Student: I have a nanobody and the protein it is meant to bind, an NAD(P)H-dependent oxidoreductase from bacteria, possibly one domain of it. Residues are numbered sequentially along each chain as shown, not by an antibody scheme.

Target: MEEKVLVISGHPDLSQSFANKIILEELQTRLPNAILVYLDKLYRNYQINVEMEQQRLEEADIIVLQFPFFWYGIPALMKKWMEDVFIHGFSHGSTGNKLSGKKLIISFTSGAPEHLYQHGESQNYTIDEFLYPLKQFSNLCGMKWQGYVYSGGLSYQSRHDNEKLKLMQEKAISHAEKLADQILISLK

Starting nanobody: EVQLVESGGGLVQPGGSLRLSCAASGRIDSDRPMGWYRQAPGKGRELVAGIRASGRGFGYADSVKGRFTISRDNAKNTLYLQMNSLRPEDTAVYYCAFPGSIEIVVVGPKYFYWGQGTLVTVSS

Folding the sequences together gives this model.
Amino acid sequence: MEEKVLVISGHPDLSQSFANKIILEELQTRLPNAILVYLDKLYRNYQINVEMEQQRLEEADIIVLQFPFFWYGIPALMKKWMEDVFIHGFSHGSTGNKLSGKKLIISFTSGAPEHLYQHGESQNYTIDEFLYPLKQFSNLCGMKWQGYVYSGGLSYQSRHDNEKLKLMQEKAISHAEKLADQILISLK
Amino acid sequence: EVQLVESGGGLVQPGGSLRLSCAASGRIDSDRPMGWYRQAPGKGRELVAGIRASGRGFGYADSVKGRFTISRDNAKNTLYLQMNSLRPEDTAVYYCAFPGSIEIVVVGPKYFYWGQGTLVTVSS
Repeated sequence: MEEKVLVISGHPDLSQSFANKIILEELQTRLPNAILVYLDKLYRNYQINVEMEQQRLEEADIIVLQFPFFWYGIPALMKKWMEDVFIHGFSHGSTGNKLSGKKLIISFTSGAPEHLYQHGESQNYTIDEFLYPLKQFSNLCGMKWQGYVYSGGLSYQSRHDNEKLKLMQEKAISHAEKLADQILISLK
Repeated sequence: EVQLVESGGGLVQPGGSLRLSCAASGRIDSDRPMGWYRQAPGKGRELVAGIRASGRGFGYADSVKGRFTISRDNAKNTLYLQMNSLRPEDTAVYYCAFPGSIEIVVVGPKYFYWGQGTLVTVSS
């Protein structure tokens, strides 16, 4: 049985992205059968086609959320998609089991370096702690949390420094490799 | 419309070499990665190697690392796969794939142009 992979890109303007654009492009080549949905291209006006998105989710076996870490969470466009699509009677509630058993992978990037996400550092909390809301979202919907892939230090502001740009490119490529591997493991 | 023609497959003994070619005609988006894929009997299609616009190969399957090399000739609009030290488990139909030149908001398998494939048989 061939499991279906759905990747939701939550960056609000991928043309202004460095890391997320590279990650999605690499993933597309590595997993040519995956369905990649670019919310910024579909829903520039933030008006979500709920029925269409619900149909995509019902057909998927593995759901991947790809996004930059904006204000310690998912970007506004992805949040709008989540709030409009994941409604009572579809994703949760006594009659809402359409996502039960589906696998969820979280894939995200931050401008701040990884080491700052510790107690006593400038971000004060670990990445695991910042993900508790998404983990609970997964639990409420009956989805199977598969973990996450995370890379920090991917600042768009550094794109003008040639040496930092090369390092960020390699890091984004490495991130995509890890994400593809985790998707393939989850397909089993 | 894009047409892709793979060539260079055939029957080879273990340890042998083959060079696959994929010629593209029509408009392609040469700024996006391209790739060679393979499908063994009874198995799904897997990436063998990708190549970036720069000519840098990536994503080599673990089973082919050090034996296979992807390359491209932009003047001829052609993609190559050099396969050395071939093994019976490399037996498969090999496909090249190019992403379409039209920007799309949802990407899936029907948004790639695929060739018809070239069979490689490695007989022990």

How does the starting design sit?

Tutor: Mostly through its long CDR3, which lies along the target strand Ile35 to Tyr38. The binder's Val105 and Val107 pair backbone to backbone with the target's Tyr38 and Leu36. Binder Phe112, Tyr37 and Trp114 cover target Pro32, and Tyr37 also hydrogen-bonds to the backbone of Thr29. In CDR2, Arg52 forms a salt bridge with target Glu26, while Phe58 rests on Glu26 and Thr29. Nothing here has been measured: structures and outcomes alike come from a structure prediction model.

Student: The first variant changes three neighbors in CDR1 and one CDR3 residue: D31S, R32G, P33V and E103D. What happens?

Tutor: It underperforms in silico by a wide margin. In the starting design, Arg32 lightly touches target Glu25 and Gln28, Pro33 brushes Thr29, Glu103 brushes Lys41, and Asp31 has no lasting partner. The variant's placement is too uncertain to read new contacts. Losing arginine's positive charge near Glu25 may contribute, but four mutations came together.

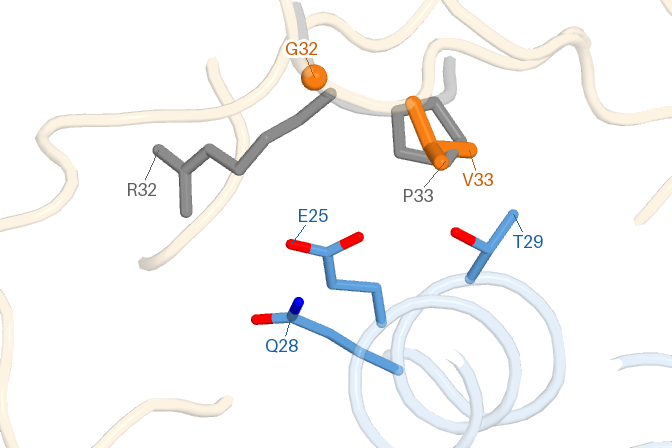
Close-up of P33V and R32G, with old side chains in gray, new ones in orange and the target's Glu25, Gln28 and Thr29 in blue. The close-ups each come from a single predicted structure, whose polar contacts are dashed; some don't hold up in repeat predictions, and the text doesn't count them.

Student: What about R32L alone, on the same starting design?

Tutor: It comes out plainly behind in the prediction. With a single mutation, the loss belongs to position 32. Leucine is oily and uncharged, so it probably suits the polar, acidic neighborhood of Glu25 and Gln28 less well than arginine. The new placement is again unreliable.

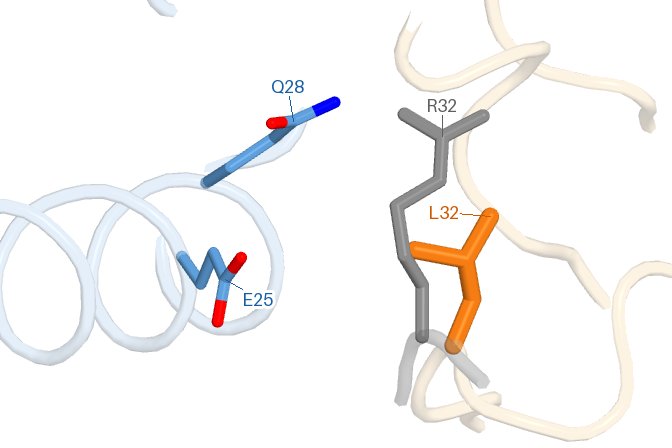
Close-up of R32L beside the target's Glu25 and Gln28.

Student: Next come G50A and F58W in CDR2, with I104Y and F112L in CDR3.

Tutor: Together they are predicted to be very harmful. Phe58 had been resting on Glu26 and Thr29, and Phe112 on Gln28 and Pro32; Gly50 and Ile104 made only light contacts, with Thr29 and with Tyr38 and Lys41. No trustworthy new contacts emerge. Leucine at 112 lacks the aromatic ring that covered Pro32, a possible factor, though the variant can't separate the four.

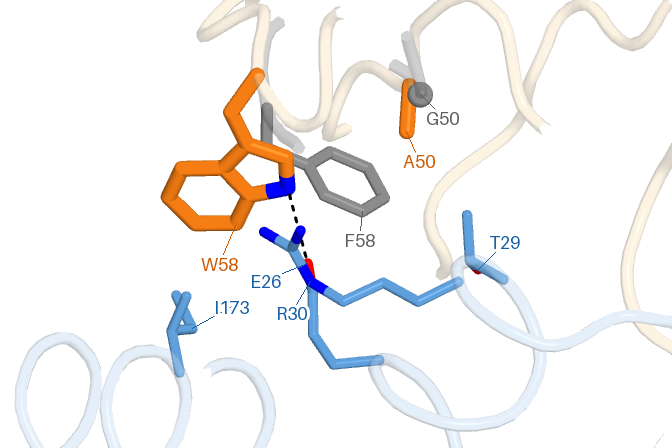
Close-up of F58W and G50A near the target's Glu26, Thr29, Arg30 and Ile173.

Student: Y111S is a single mutation near the end of CDR3. How does it do?

Tutor: It outperforms the running best in silico by a large margin, so Ser111 is carried forward. Tyr111 had no stable partner on the target; Ser111 lightly touches Gln28. Elsewhere, Arg32 now hydrogen-bonds to Gln28, and the backbone of Arg45 to Asn33. A bulky ring without a partner may have been a burden, but these contacts don't fully explain so large a gain.

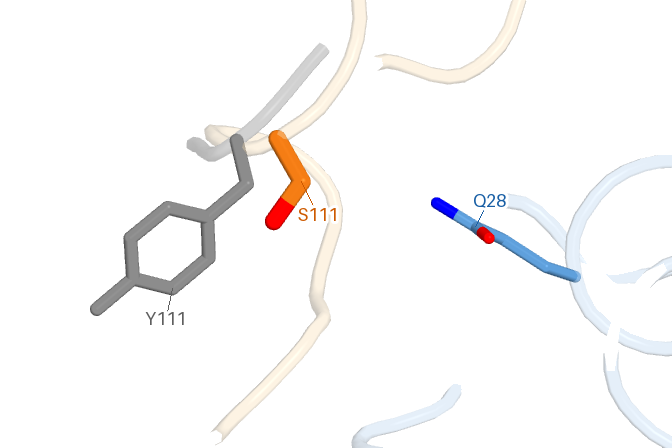
Close-up of Y111S beside the target's Gln28.

Student: On that new running best, we try R32D, G59N, E103L and I104V.

Tutor: The modelled interface deteriorates plainly. Asn59 gains a hydrogen bond to target Arg30, which Gly59 only grazed, and Val104 keeps the light contacts of Ile104. But Asp32 loses the bond to Gln28, and Leu103 loses touch with Lys41. An acidic side chain at 32 is probably unwelcome near Glu25. Arg45 also gives up its backbone bond to Asn33.

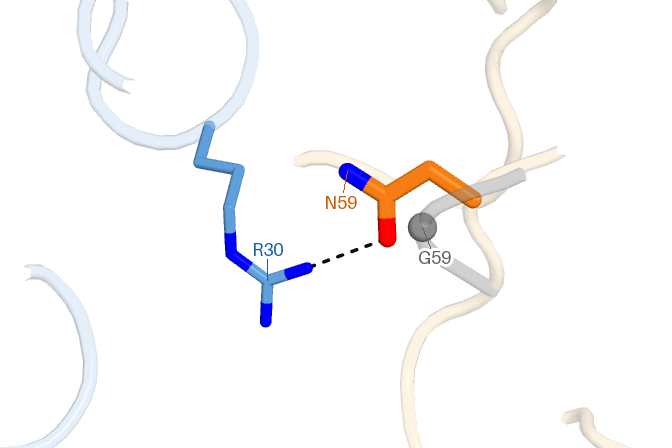
Close-up of G59N near the target's Arg30, with the old binder laid onto the new pose.

Student: Then R32G, G57P, V105T and S111Y, which puts the tyrosine back?

Tutor: This variant is expected to hurt badly. Before the change, Arg32 bonds to Gln28, and Val105 pairs with Tyr38 while lying against Lys41 and Leu42; Gly57 has no target contact. Afterward the model gives no dependable placement. Threonine is more polar than valine, so it may cover Leu42 less well, but the blame can't be divided.

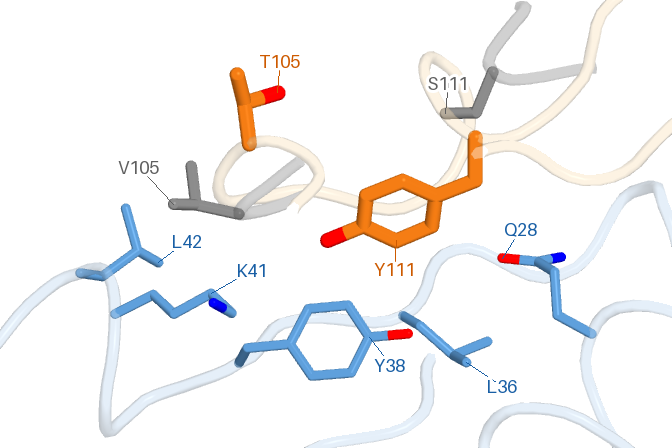
Close-up of V105T and S111Y near the target's Gln28, Leu36, Tyr38, Lys41 and Leu42.

Student: Here is another single mutation, in CDR2: G59S.

Tutor: It falls plainly behind in the prediction. Gly59 lightly touches target Arg30, and Ser59 has no lasting contact. That loss is small, and the contacts don't really explain the result. Serine does add a side chain where there was none, which may disturb a tight spot.

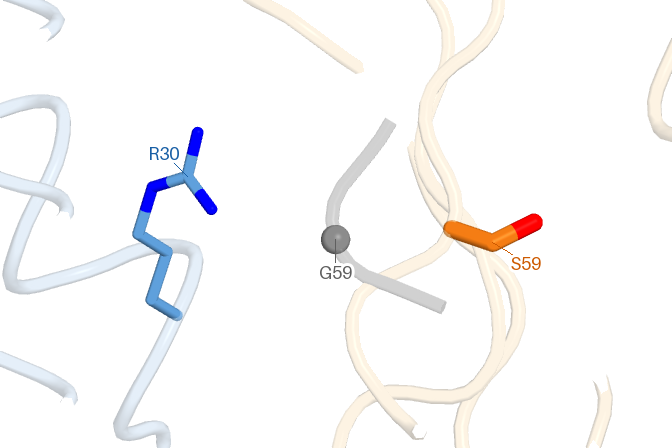
Close-up of G59S beside the target's Arg30.

Student: Now four in CDR3: P99R, I102S, E103Y and G108W. Are bigger side chains useful here?

Tutor: As a set, they are predicted to be strongly harmful, despite many new contacts. Arg99 forms a salt bridge with Glu25, Tyr103 reaches Leu14 and Ser15, and Trp108 covers Gln28 and Pro32. Against that, Ile102's cover over Lys21 and Glu25 disappears, as does Val105's backbone pairing with Tyr38. Small, polar serine probably can't replace isoleucine's oily surface.

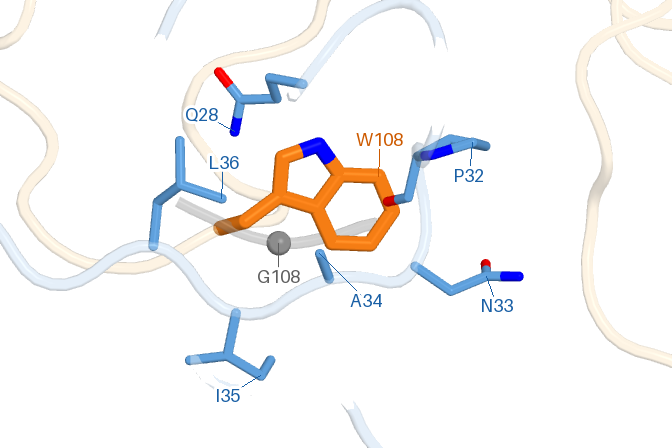
Close-up of G108W near the target's Gln28, Pro32, Asn33, Ala34, Ile35 and Leu36.

Student: What about R32Y, E103D, I104V and S111Y?

Tutor: The variant lands far behind the running best in silico. Asp103 and Val104 keep their faint contacts, with Lys41 and with Tyr38 and Lys41. Tyr32, however, loses the bond to Gln28, and Tyr111 loses the touch on the same residue. Tyrosine carries no positive charge to offer near Glu25, which may be part of the cost.

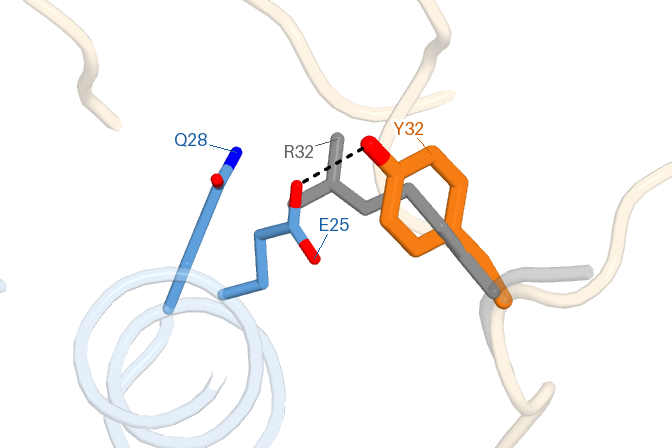
Close-up of R32Y beside the target's Glu25 and Gln28.

Student: And G59I, I104L, P109G and S111L?

Tutor: The prediction puts this one plainly behind, and the whole binder shifts. Ile59 now rests on Thr29 and Leu111 on Ile35, while Arg52 and Arg56 gain salt bridges with Glu177 and Glu25. In exchange, Pro109 no longer covers Asn33, Leu104 loses its light contacts, Arg32 its bond to Gln28, and Val105 its pairing with Tyr38. Glycine has no side chain to replace proline's cover, a plausible part of the loss.

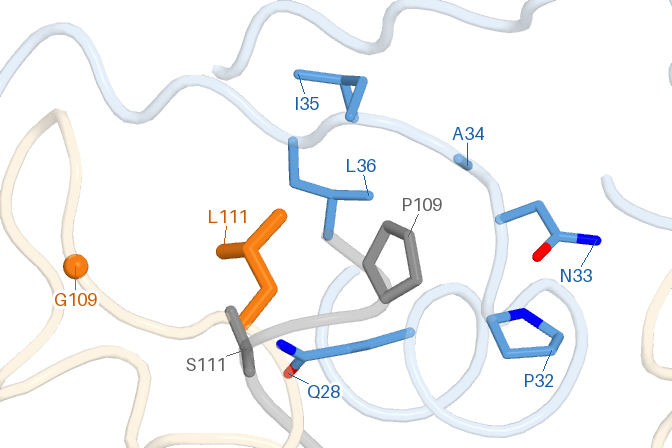
Close-up of S111L and P109G near the target's Gln28, Pro32, Asn33, Ala34, Ile35 and Leu36.

Student: V105I, P109V, S111G and F112G all fall in CDR3. What do they do?

Tutor: They are expected to hurt a great deal. Val105 had been pairing with Tyr38, Pro109 covering Asn33 and Phe112 covering Gln28 and Pro32, and no reliable arrangement replaces them. Gly112 has nothing to lay over Pro32, which probably matters, though the other three changed too.

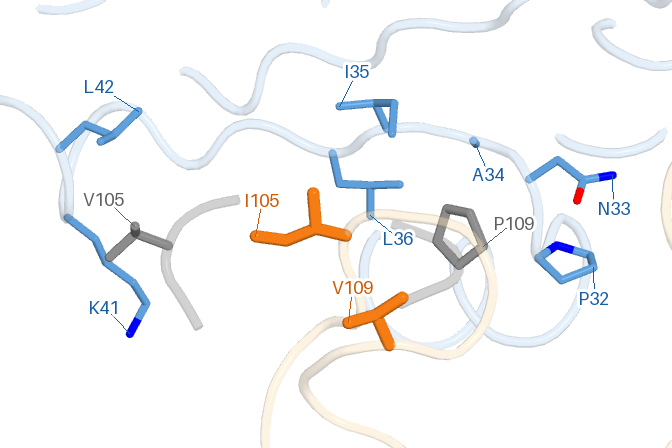
Close-up of V105I and P109V near the target's Pro32, Asn33, Ala34, Ile35, Leu36, Lys41 and Leu42, laid onto the earlier design's pose.

Student: Next, I28T in CDR1 joins S101E, K110A and S111K in CDR3.

Tutor: The modelled interface improves by a large margin, and all four mutations are carried forward. Ala110 now rests on Gln28, where Lys110 had no partner, and Glu101 touches it lightly. Thr28 and Lys111 have no steady contact. Gly100 gains a backbone bond to Gln28, Ile102 reaches Leu24 and Glu103 reaches Leu14, while Arg32 loses its bond to Gln28 and Val105 its pairing with Tyr38. Small alanine may let the loop settle closer, but no single mutation can take the credit.

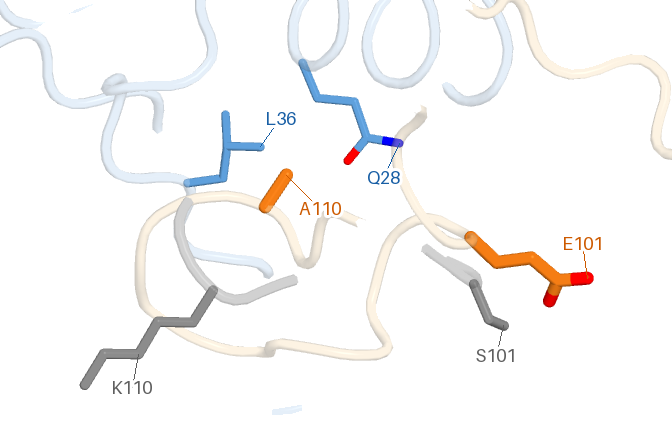
Close-up of K110A and S101E near the target's Gln28 and Leu36, with the old binder laid onto the new pose.

Student: On this newest running best: G100S, E101D, G108I and F112L?

Tutor: They come out far behind in the prediction. Ser100 keeps the backbone bond to Gln28, and Leu112 still covers Pro32. Ile108 spreads over Val37, Tyr38, Lys41 and Leu42 but gives up Gly108's backbone pairing with Leu36. Glu103 gains a salt bridge with Lys21 yet leaves Leu14. The extra oily bulk at 108 probably doesn't repay the lost pairing.

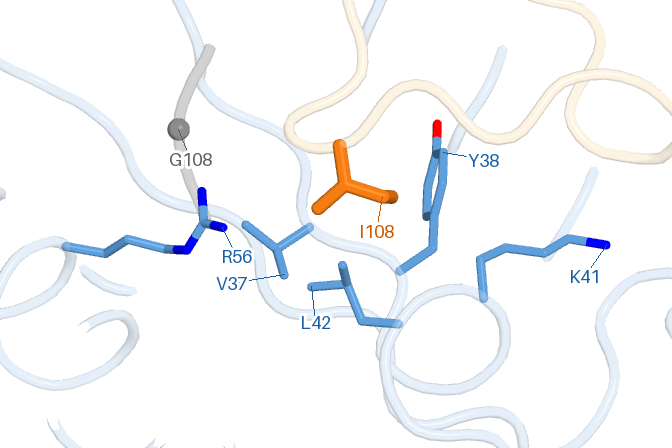
Close-up of G108I near the target's Val37, Tyr38, Lys41, Leu42 and Arg56, with the old binder laid onto the new pose.

Student: P33H, E103G, G108A and F112W?

Tutor: This combination is predicted to be severely harmful. His33 gains a hydrogen bond to Glu26, and Ala108 keeps the pairing with Leu36. Gly103, though, loses the cover over Leu14 and Tyr38, and Trp112 moves from Pro32 to Gln28. Gly100 also drops its backbone bond to Gln28. With no side chain, glycine at 103 can't reach what glutamate reached, one likely cost among several.

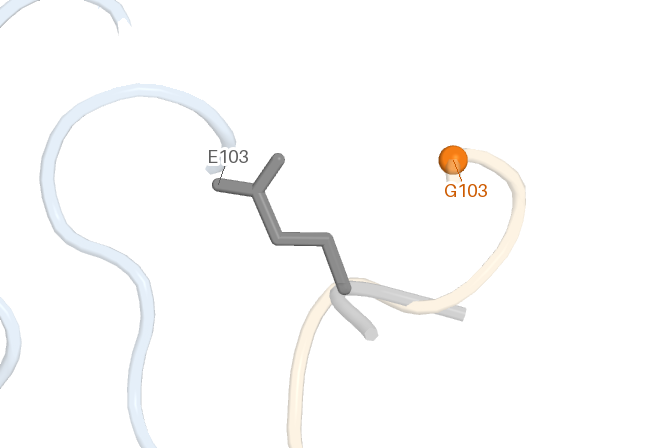
Close-up of E103G, with the old binder laid onto the new pose and no target residue close enough to be drawn.

Student: What if R52N in CDR2 comes with G100T, E103N and P109W?

Tutor: The variant underperforms heavily in silico. Arg52 had been in a salt bridge with Glu26, Gly100 bonded to Gln28, Glu103 lying on Leu14, Tyr38 and Lys41, and Pro109 on Ile35. The new placement is too doubtful to interpret. Neutral asparagine can't form that salt bridge, a reasonable but unproven contributor.

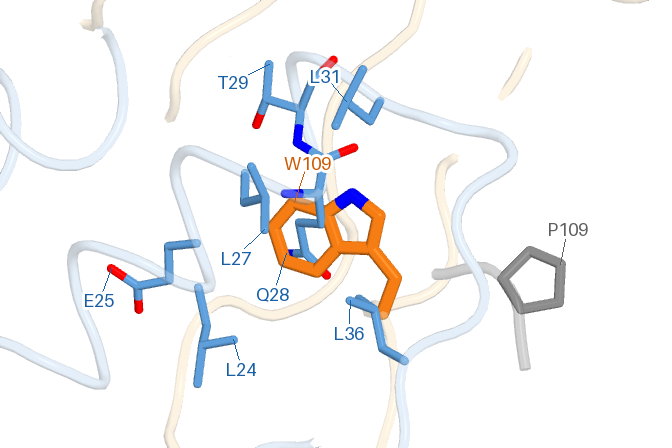
Close-up of P109W near the target's Leu24, Glu25, Leu27, Gln28, Thr29, Leu31 and Leu36, laid onto the earlier design's pose.

Student: M34S, I102T, E103D and A110S?

Tutor: The modelled interface deteriorates sharply. Position 34 has no target contact before or after, and Ser110 still rests on Gln28. Thr102 loses Ile102's whole patch of Lys21, Leu24, Glu25 and Tyr38, and Asp103 keeps only a faint touch on Lys41. Threonine is smaller and more polar than isoleucine, so it probably covers that patch poorly.

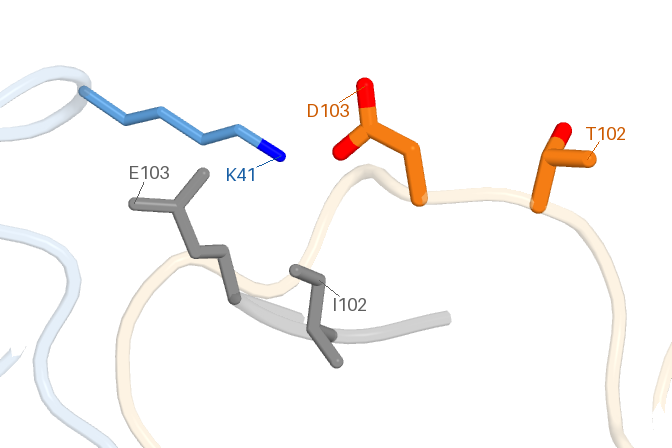
Close-up of I102T and E103D near the target's Lys41, with the old binder laid onto the new pose.

Student: Then F58Y, P99A, P109E and F112N?

Tutor: They are expected to hurt by a wide margin. Phe58 had covered Thr29 and Arg30, Pro99 Gln28 and Thr29, Pro109 Ile35, and Phe112 Pro32. None of this can be traced reliably afterward. Charged glutamate is a poor match for oily Ile35, which may be one cause.

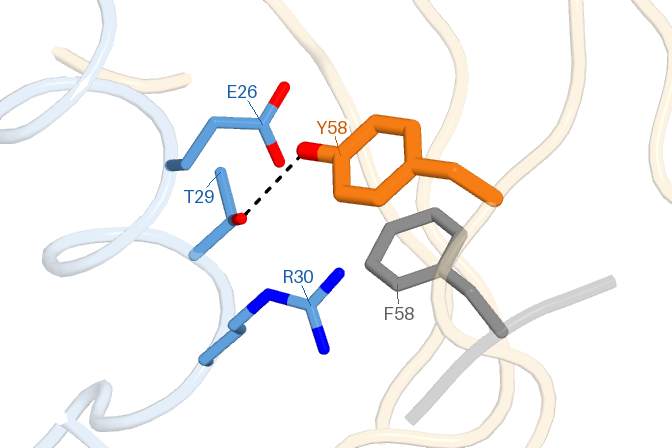
Close-up of F58Y near the target's Glu26, Thr29 and Arg30.

Student: And V105N, V107P, P109F and F112I?

Tutor: This set falls far behind the running best in the prediction. Val107 had been lying on Val37, Leu42 and Arg56, between residues that pair with the target strand. No dependable pose remains. Proline is stiff and may disrupt that pairing, though the variant doesn't isolate it.

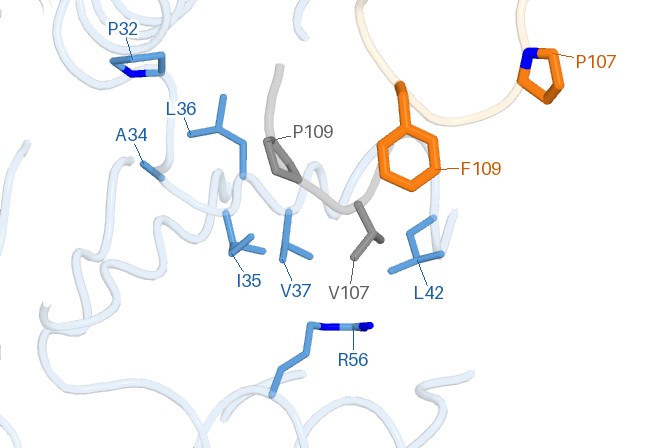
Close-up of P109F and V107P near the target's Pro32, Ala34, Ile35, Leu36, Val37, Leu42 and Arg56, laid onto the earlier design's pose.

Student: So which design finishes on top?

Tutor: The one with I28T, S101E, K110A and, at position 111, the original tyrosine replaced first by serine and then by lysine. It is predicted to be far better than the start.

Final nanobody: EVQLVESGGGLVQPGGSLRLSCAASGRTDSDRPMGWYRQAPGKGRELVAGIRASGRGFGYADSVKGRFTISRDNAKNTLYLQMNSLRPEDTAVYYCAFPGEIEIVVVGPAKFYWGQGTLVTVSS

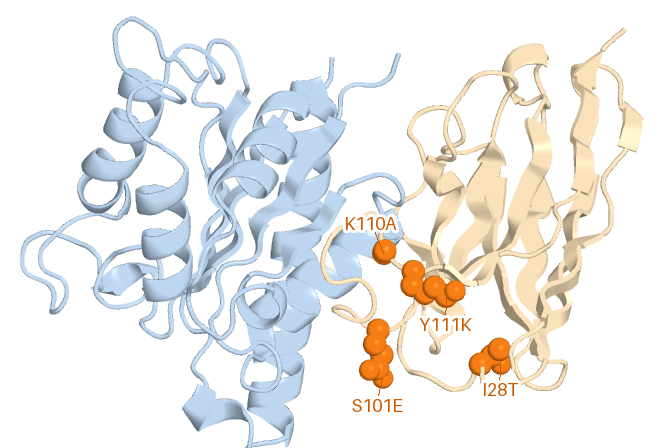
The whole final complex, with the target in pale blue, the binder in pale orange and the side chains that differ from the start as orange spheres.

Student: What does this target want from a binder?

Tutor: The predictions favor a CDR3 that pairs with the target strand through its backbone, at Val106 with Tyr38 and at Gly108 with Leu36. Oily valines should flank that pairing, with Val107 over Val37 and Leu42. Gly108 is best left alone: tryptophan, isoleucine and alanine all appear only in losing sets.

Around it, Ile102 should stay oily to cover Lys21, Leu24 and Tyr38; serine and threonine both lose that patch. Glu103 seems to need its length to reach Leu14, even with target Asp40 nearby. Phe112 over Pro32 and Pro109 over Ile35 also look worth keeping, since every replacement tried sits in a losing set. In CDR2, the predictions favor a positive Arg52 facing Glu26, Phe58 against Thr29 and Arg30, and a bare Gly59.

The firmest lessons come from the single mutations: avoid tyrosine at 111, serine at 59 and leucine at 32. Even so, Arg32 loses its bond to Gln28 in the final design, so its value there is open. Alanine at 110 fits well against Gln28, but its share of the gain is unknown. Most other advice rests on mutations made together, so treat it as likely rather than settled.